The target is a DUF503 domain-containing protein from Thermotogota.

Target sequence: MNIGVVNLRVRLFGVRSLKEKRGILRRLMNDLRKKYNISISEVGAHDSKNFFEIGIAMVNTDKAFIEKVFDAIIDYLELYPGMEVEEAEREVW

Starting antibody Fv, with heavy (HC) and light (LC) chains each numbered sequentially: VH: QVQLVQSGAEVKKPGASVKVSCKASGYTFTTYTIHWVRQAPGQGLEWVGWIKPYRGKTFYAQKFRGRVTMTRDTSISTAYMELSRLRSDDTAVYYCARAVPLRHLPRGVLDPWGRGTLVTVSS VL: QAVLTQPPSVSGAPGQRVTISCTGSSSNIGADQYVHWYQQLPGTAPKLLIYENNERPSGVPDRFSGSKSGTSASLAITGLQAEDEADYYCQSVDTKLHAVVFGGGTQLTVL

Predicted complex (target, then binder):
Amino acid sequence: MNIGVVNLRVRLFGVRSLKEKRGILRRLMNDLRKKYNISISEVGAHDSKNFFEIGIAMVNTDKAFIEKVFDAIIDYLELYPGMEVEEAEREVW
Amino acid sequence: QVQLVQSGAEVKKPGASVKVSCKASGYTFTTYTIHWVRQAPGQGLEWVGWIKPYRGKTFYAQKFRGRVTMTRDTSISTAYMELSRLRSDDTAVYYCARAVPLRHLPRGVLDPWGRGTLVTVSS
Amino acid sequence: QAVLTQPPSVSGAPGQRVTISCTGSSSNIGADQYVHWYQQLPGTAPKLLIYENNERPSGVPDRFSGSKSGTSASLAITGLQAEDEADYYCQSVDTKLHAVVFGGGTQLTVL
């Protein structure tokens, strides 16, 4: 059994309010939960409209698959027009 | 009004390099990703990669890794794409396009596009 | 070879309905990725026509519509007009390639 975690710090551009950020983040996390067998939650920067931080965890018998899922999630975020993943700290063991 | 103004047509010999520019106006340049897409004569669109202007982070399509370099100069709101070791099948119109935030947060939607830069590679 | 498959050409008479298909795979359209459409008039840059499967940006007439089902998408043009003669491209994201992917393009001829 392998356990993967990743903590992402993401910069947002053009977000005008904390309410707008939280709406964006809610839709994004719901989409990711539908696509992947993961646990995902906002874990920091709760009071910033310019950033969000999310933590993601999953288990699998294949470590390479966990890494591919985390890569796919980062790619998913990076293709948003006004986002940039600034920090990605991951461990798989 | 958002505009992307590209540099003029270039003629190159095989083995040379080319650097195409894309000057943005009408929005905050560092906010949105710039994509590069090429189109060979009579052919379809082929994605080259993207650059995030804020920190200069890049991602290249696998076909172009090792030959393409994307940069930007935020002081003049300009993105650049350089393609090295040119060969005849690199002859194409090279477009820059802006990733755009739309109502449902679409990923990879491109609007507007520059008018394109024709790069001709011939011996 | 384009990642998304489109017919090379379609044609229709003025006033008719035409459709343009866009077929992907389980790694792109079938992985619940949005489909976007671009119109390229002769000698011009592509222009955004449809985004997020079926949404029209401002200025695009409602005779253009899009849909997505399974691994495929479709662009429909009703009330065909001479100025609709152009190349049309579908676009999505591929989750295995981590890349923007295009269809091969469809040349629409208005008869």
């Amino acid at each position: 059994m392998n356990i993967g975690v990743v903590n992402l710090r993401v910069r947002l551009f053009g977000v005008r309010s904390l309410k707008e950020k939280r709406g964006i983040l809610r839709r994004l996390m719901n989409d990711l939960r539908k696509k992947y067998n993961i646990s995902i939650s906002e874990v920091g920067a709760h009071d910033s409209k310019n950033f969000f931080e999310i933590g993601i965890a999953m288990v699998n018998t294949d470590k390479a698959f966990i890494e591919k899922v985390f890569d796919a999630i980062i790619d998913y975020l990076e293709l948003y027009p006004g986002m940039e993943v600034e920090e990605a700290e991951r461990e798989v063991w | 009004q958002v505009q992307l103004v590209q540099s003029g047509a270039e003629v190159k010999k095989p083995g040379a390099s080319v650097k195409v520019s894309c000057k943005a106006s009408g929005y905050t340049f560092t906010t949105y990703t710039i994509h590069w897409v090429r189109q060979a004569p009579g052919q379809g669109l082929e994605w080259v990669g993207w650059i995030k202007p804020y920190r200069g982070k890049t991602f290249y399509a696998q076909k172009f890794r090792g030959r393409v370099t994307m940069t930007r100069d935020t002081s003049i709101s300009t993105a650049y794409m350089e393609l090295s070791r040119l060969r005849s099948d690199d002859t194409a119109v090279y477009y820059c396009a802006r990733a755009v935030p739309l109502r449902h947060l679409p990923r990879g939607v491109l609007d507007p596009w520059g008018r394109g830069t024709l790069v001709t590679v011939s011996s | 070879q384009a990642v998304l498959t489109q017919p090379p050409s379609v044609s229709g008479a003025p006033g008719q309905r035409v459709t343009i298909s866009c077929t992907g795979s389980s790694s792109n359209i079938g992985a619940d990725q949005y489909v976007h459409w671009y119109q390229q008039l002769p000698g011009t840059a592509p222009k955004l026509l449809i985004y997020e499967n079926n949404e029209r940006p401002s200025g695009v007439p409602d005779r253009f519509s899009g849909s997505k089902s399974g691994t495929s998408a479709s662009l429909a043009i009703t009330g065909l007009q001479a100025e609709d003669e152009a190349d049309y491209y579908c676009q999505s994201v591929d989750t295995k390639l981590h890349a923007v992917v295009f269809g091969g393009g469809t040349q629409l001829t208005v008869l």

All structures and binding effects described here are computed rather than measured.

## Round 1: HC 105 and LC 32

Problem: What happens when the starting design receives HC L105F in CDR-H3 and LC D32T in CDR-L1?

Solution: The pair is predicted to be harmful. HC L105 rests against target Y80, and the larger phenylalanine also reaches target I24 and R27. LC 32 goes from having no steady partner to grazing target K35. These added contacts do not explain the loss, and neither substitution can be blamed alone.

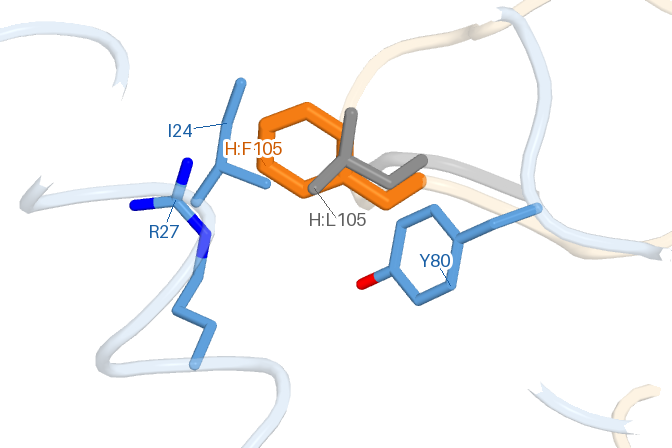
HC L105F beside target I24, R27 and Y80, with the old side chain gray, the new one orange and target residues blue. Dashes in these pictures mark polar contacts in a single prediction; the text goes by what most predictions agree on, which may be fewer bonds.

## Round 2: LC 32

Problem: How does LC D32Q fare as a single substitution?

Solution: It is strongly disfavored by the calculation. The aspartate has no steady target contact, yet with neutral glutamine the antibody cannot be placed reliably. The negative charge may matter, but the starting contacts offer no explanation.

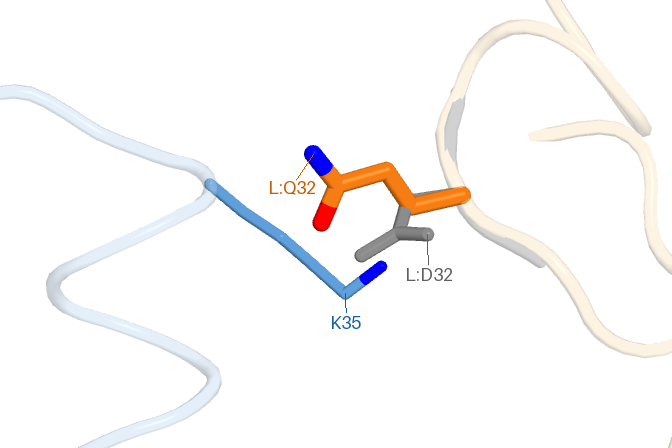
LC D32Q with target K35.

## Round 3: HC 52

Problem: What does HC K52H do in CDR-H2?

Solution: It is predicted to be very harmful. The lysine hydrogen-bonds to the backbone of target E78 and M83 and lies against E78 and E84. Histidine yields no dependable binding mode, perhaps because a shorter, mostly neutral side chain cannot reach those backbone groups or complement the nearby acids.

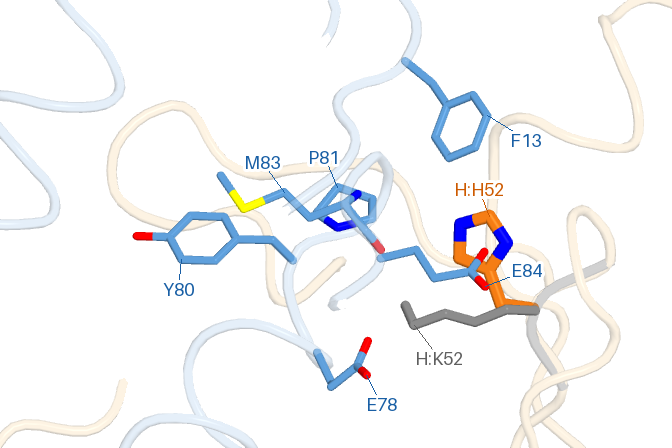
HC K52H laid onto the earlier design's pose, with target F13, E78, Y80, P81, M83 and E84.

## Round 4: HC 31

Problem: HC T31V swaps a hydroxyl for a methyl group in CDR-H1. What follows?

Solution: The calculation strongly disfavors it. Threonine sits against target F13, whereas the valine variant has no trustworthy pose. Valine is similar in size and should suit an aromatic neighbor, so this contact leaves the result unexplained.

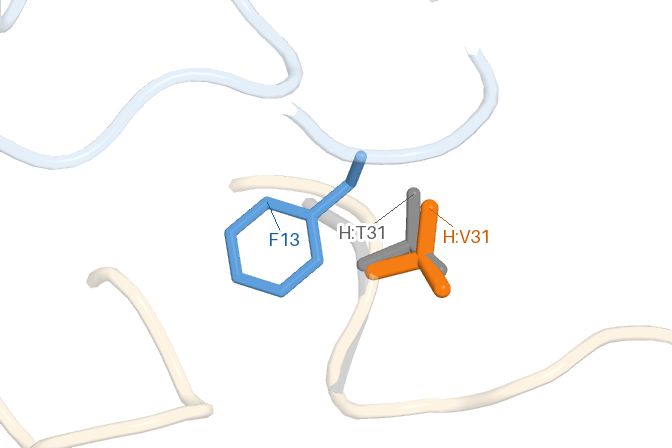
HC T31V beside target F13.

## Round 5: HC 55

Problem: What is the effect of shortening a CDR-H2 side chain with HC R55S?

Solution: The substitution is predicted to be helpful, and this variant replaces the starting design as the current lead. Arginine lies along target E84 and E86, forming a salt bridge with E86. Serine instead hydrogen-bonds to E84, while LC H98 gains a hydrogen bond to target D75. A small polar group may fit against this strand more easily than a long charged one.

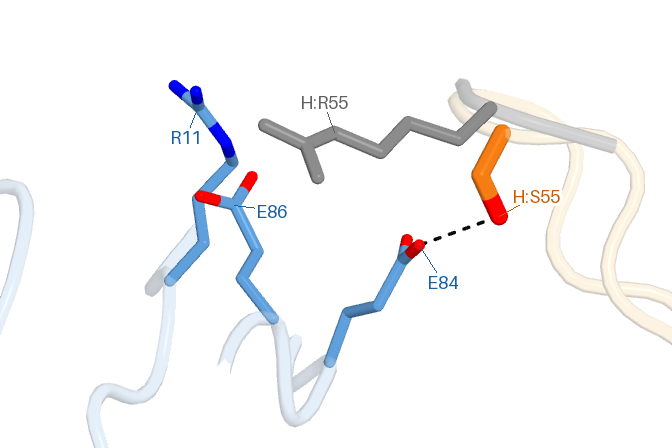
HC R55S with target R11, E84 and E86.

## Round 6: HC 101

Problem: How does the current lead respond to HC P101S in CDR-H3?

Solution: This change is disfavored. The proline nestles against target P81, which serine only brushes. Reduced packing may contribute, though that alone does not establish a need for proline.

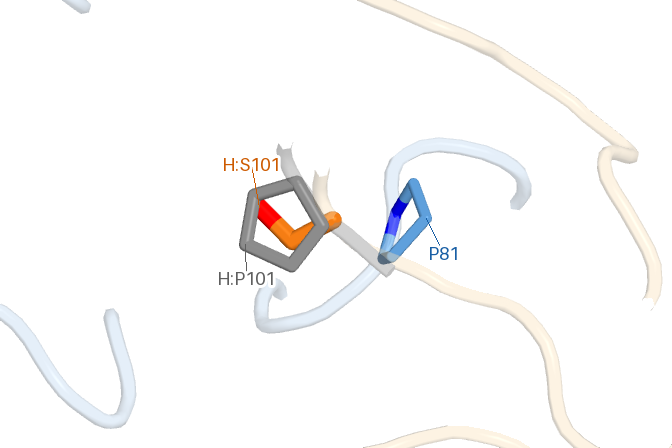
HC P101S beside target P81.

## Round 7: HC 55

Problem: HC S55K returns a positive charge to this CDR-H2 position. Which way does the prediction move?

Solution: Lysine is predicted to be very harmful. It trades serine's hydrogen bond to target E84 for packing against E84 and a salt bridge with target E86. Both arginine and lysine make that bridge and both rank below serine, suggesting that a long cation costs more here than the pairing returns.

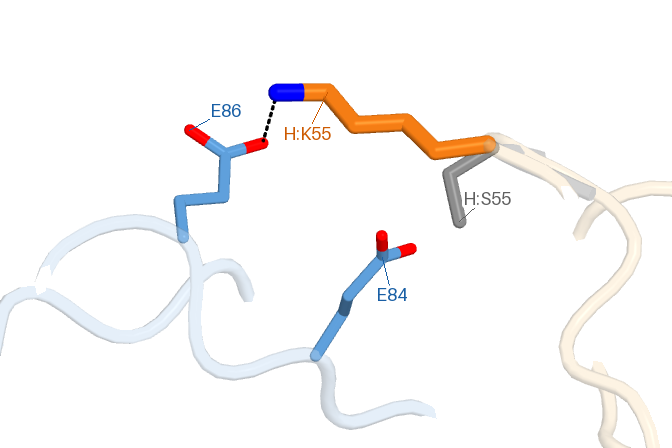
HC S55K with target E84 and E86.

## Round 8: HC 108 and LC 96

Problem: What comes of combining HC G108V in CDR-H3 with LC K96D in CDR-L3?

Solution: The calculation favors the pair, and both enter the current lead. Valine packs against target L79, which glycine scarcely reaches. LC D96 forms a salt bridge with target K35, where the lysine had no steady contact. Elsewhere, HC H104 meets target E20, while HC L105 leaves target I24 and Y80. Added hydrophobic contact and better charge matching are both plausible reasons, but their shares cannot be separated.

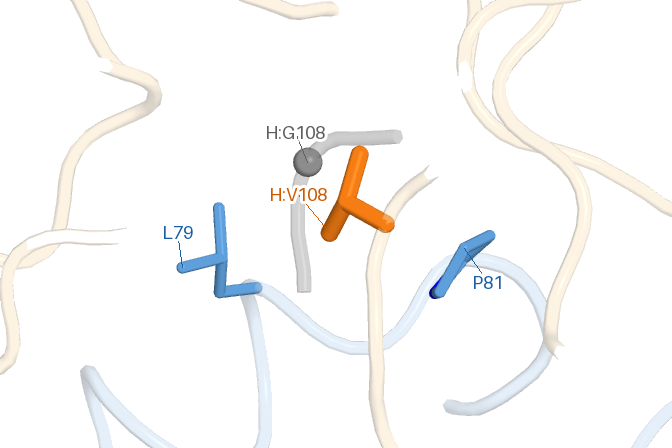
HC G108V with target L79 and P81.

## Round 9: LC 34 and LC 93

Problem: What about LC Y34H in CDR-L1 together with LC V93Y in CDR-L3?

Solution: Together they are predicted to be harmful. LC 34 loses its glancing contact with target R27, and tyrosine at LC 93 leans on target L79 as valine does. CDR-H3 contacts also rearrange, with HC P106 exchanging target L28 for Y76. The bulkier LC Y93 may disturb that loop, but neither substitution is tested alone.

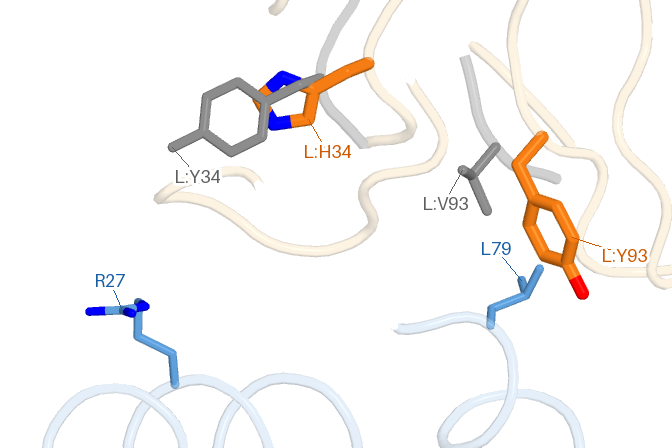
LC V93Y and LC Y34H with target R27 and L79.

## Round 10: HC 52

Problem: How does a hydrophobic substitution, HC K52L, fare in CDR-H2?

Solution: It is heavily disfavored. In the current lead, lysine hydrogen-bonds to the backbone of target E78, Y80 and M83. Leucine's side chain cannot donate such bonds, which probably explains why no convincing complex emerges.

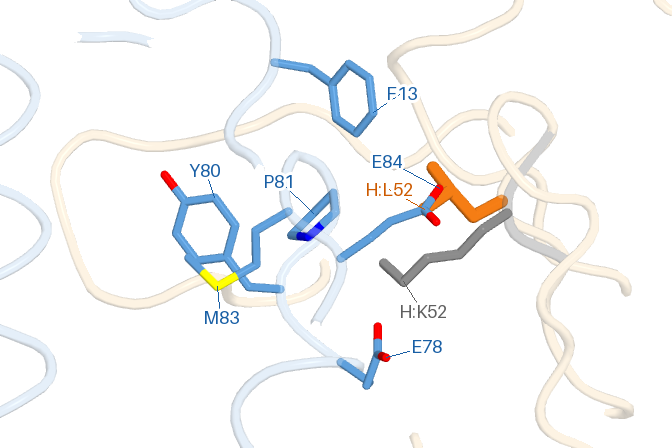
HC K52L laid onto the earlier design's pose, with target F13, E78, Y80, P81, M83 and E84.

## Round 11: HC 33 and LC 96

Problem: What happens with HC T33N in CDR-H1 plus the reversal LC D96K?

Solution: The combination is disfavored by the calculation. HC T33 touches target P81 and hydrogen-bonds to its backbone, whereas asparagine bonds to the backbone of target L79. LC K96 gives up the salt bridge with target K35. Losing that bridge is a reasonable suspect, although the asparagine may also contribute.

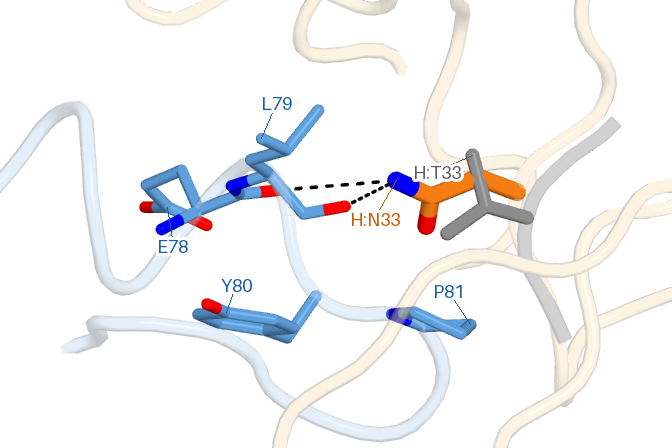
HC T33N with target E78, L79, Y80 and P81.

## Round 12: HC 33 and HC 101

Problem: How do HC T33D in CDR-H1 and HC P101G in CDR-H3 act together?

Solution: They are predicted to be harmless, ranking about level with the current lead, which stays unchanged. Aspartate loses threonine's hydrogen bonds to target P81 and only skims target E78 through G82. Glycine makes little contact with P81. Unless the two effects offset each other, neither the threonine's bonds nor the proline's packing seems essential, so the cost of HC P101S remains poorly explained.

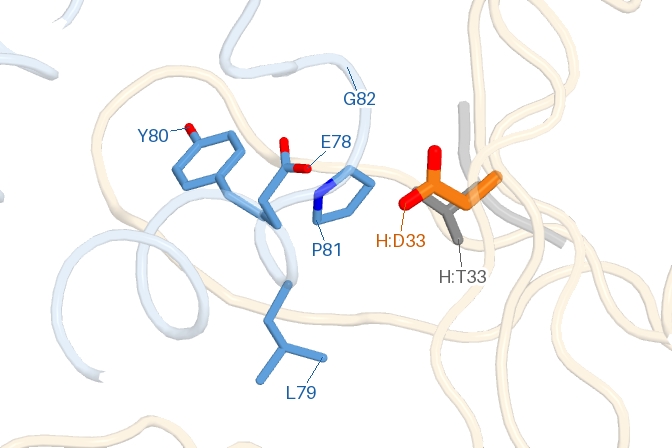
HC T33D with target E78, L79, Y80, P81 and G82.

## Round 13: HC 52

Problem: What does reversing a CDR-H2 charge with HC K52D do?

Solution: Aspartate is predicted to be very harmful. It cannot replace lysine's hydrogen bonds to the target backbone, would face acidic target E78 and E84, and gives no reliable pose. With histidine and leucine faring similarly, the position appears to need both reach and a positively charged donor.

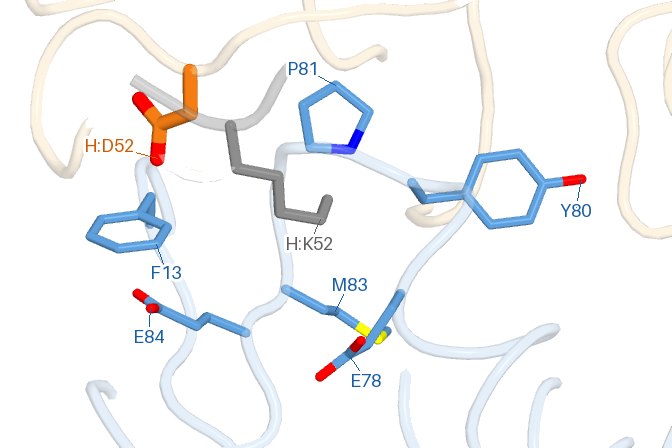
HC K52D with target F13, E78, Y80, P81, M83 and E84.

## Round 14: HC 54

Problem: HC Y54W enlarges an aromatic side chain in CDR-H2. What is the result?

Solution: The calculation disfavors it. Tyrosine lies against target R11, F13 and E84. Tryptophan keeps the latter two and adds a hydrogen bond to E84, but loses R11. HC T31 also leaves target F13, and HC K52 loses its bond to the target Y80 backbone. The larger ring may unsettle its neighbors, outweighing new salt bridges nearby.

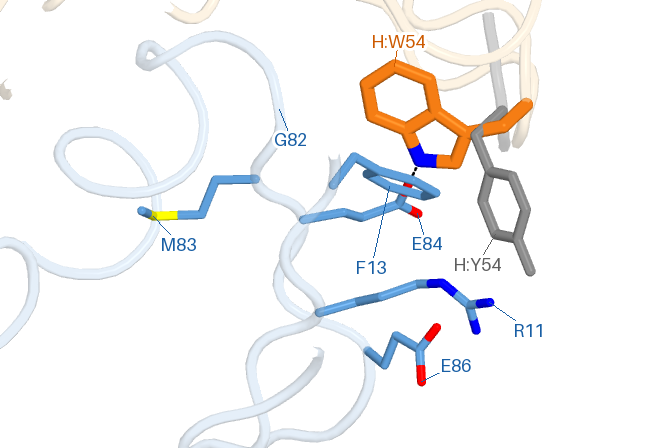
HC Y54W with target R11, F13, G82, M83, E84 and E86.

## Round 15: HC 105

Problem: What does HC L105P do in the middle of CDR-H3?

Solution: Proline is favored by the calculation and joins the current lead. Like leucine at this stage, it rests on target R27. The differences lie elsewhere: HC L102 now settles against target I24, G82 and M83, while HC T33 and P101 stop packing against target P81 and HC H104 leaves target E20. Proline restricts the backbone and may hold the loop in a shape that presents HC L102.

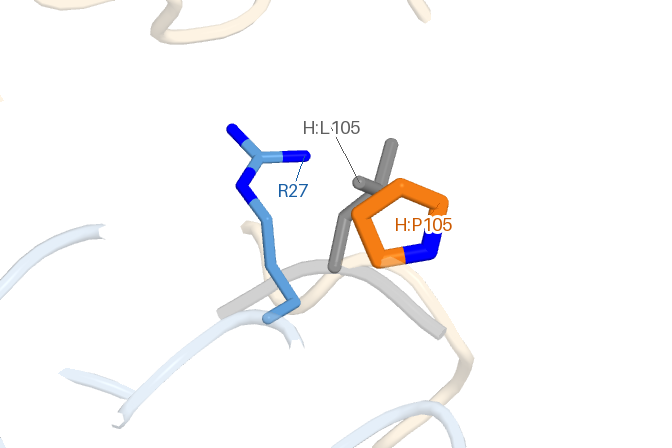
HC L105P beside target R27.

## Round 16: LC 95

Problem: How does adding an acid to CDR-L3 with LC T95E turn out?

Solution: It is predicted to be very harmful. Threonine hydrogen-bonds to target K35 and touches target Y76. Glutamate makes a salt bridge with K35 but loses Y76, the pose shifts, and HC L102 leaves its patch. Accommodating the longer side chain may pull the antibody out of a better overall fit.

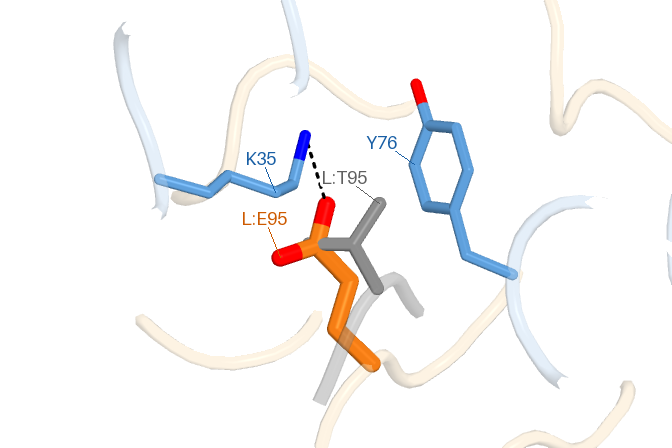
LC T95E with target K35 and Y76.

## Round 17: HC 102

Problem: What follows when HC L102Q puts an amide into CDR-H3?

Solution: Glutamine is disfavored. Leucine covers target I24, G82 and M83, while glutamine finds no lasting partner. This largely nonpolar patch seems to prefer a hydrophobic side chain, consistent with the proposed role of HC P105.

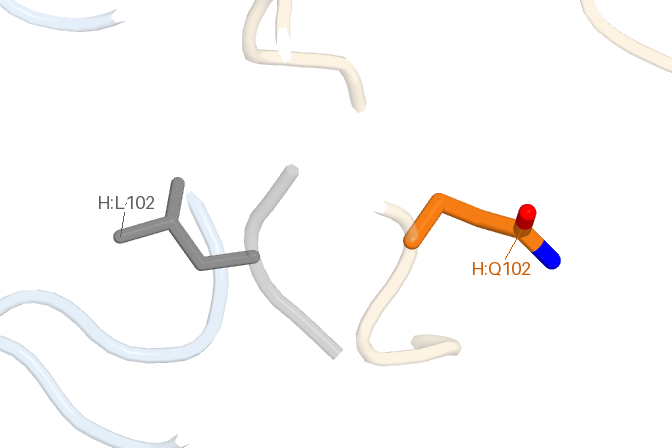
HC L102Q with the old binder laid onto the new pose and no target residue close enough to draw.

## Round 18: HC 103

Problem: HC R103D reverses a charge in CDR-H3. How does it fare?

Solution: The calculation strongly disfavors it. Arginine hydrogen-bonds to the backbone of target G14 and lies against target R16 despite their like charges. Aspartate might seem a better partner for R16, but it makes no steady contact, and HC L102 loses its packing too. Reach and hydrogen bonding appear to outweigh simple charge matching here.

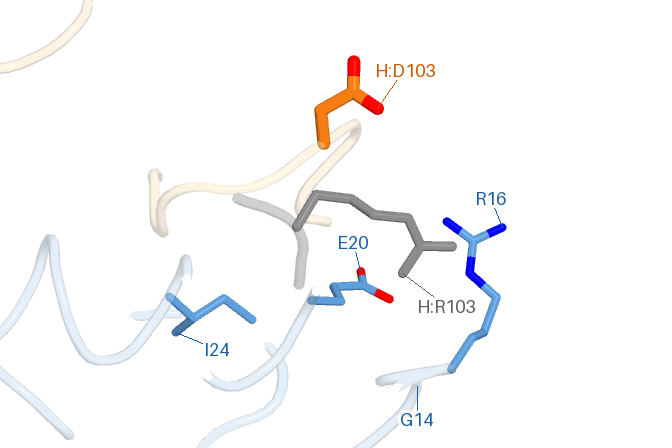
HC R103D with target G14, R16, E20 and I24.

## What the predictions favor

The best design carries HC R55S, L105P and G108V with LC K96D. It ranks far above the start, and its interface is predicted with confidence.

Final sequence: VH: QVQLVQSGAEVKKPGASVKVSCKASGYTFTTYTIHWVRQAPGQGLEWVGWIKPYSGKTFYAQKFRGRVTMTRDTSISTAYMELSRLRSDDTAVYYCARAVPLRHPPRVVLDPWGRGTLVTVSS VL: QAVLTQPPSVSGAPGQRVTISCTGSSSNIGADQYVHWYQQLPGTAPKLLIYENNERPSGVPDRFSGSKSGTSASLAITGLQAEDEADYYCQSVDTDLHAVVFGGGTQLTVL

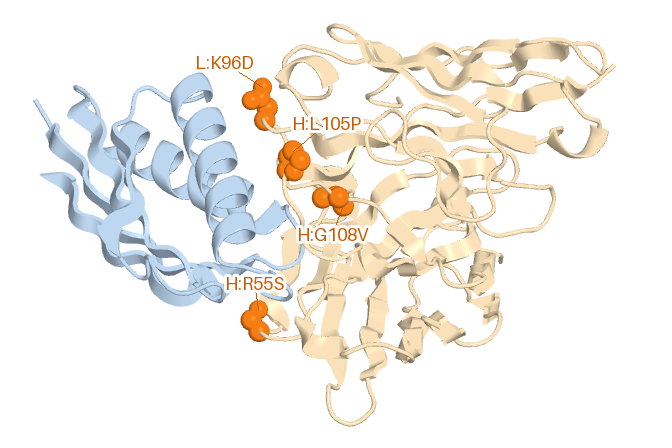
The final complex, with the target pale blue, the binder pale orange and side chains that differ from the start as orange spheres.

Around target E78 to E86, the predictions favor lysine at HC 52 for backbone hydrogen bonds and a small polar residue at HC 55, with HC K57 pairing with target E78. Beside target F13, they prefer threonine to valine at HC 31 and tyrosine to tryptophan at HC 54.

In CDR-H3, they favor hydrophobic HC L102 against target I24 and M83, HC R103 reaching the target G14 backbone, and proline at HC 105. HC V108 on target L79 and Y80 and acidic LC D96 at target K35 are favored as a pair. Compact, polar LC T95 is also preferred, as is LC D32, which forms a salt bridge with target R27 in the final model.

The predictions argue against replacing HC K52, long cations at HC 55, glutamine at HC 102 or LC 32, and acids at HC 103 or LC 95. On this target, an extra salt bridge or a larger side chain does not by itself improve predicted binding.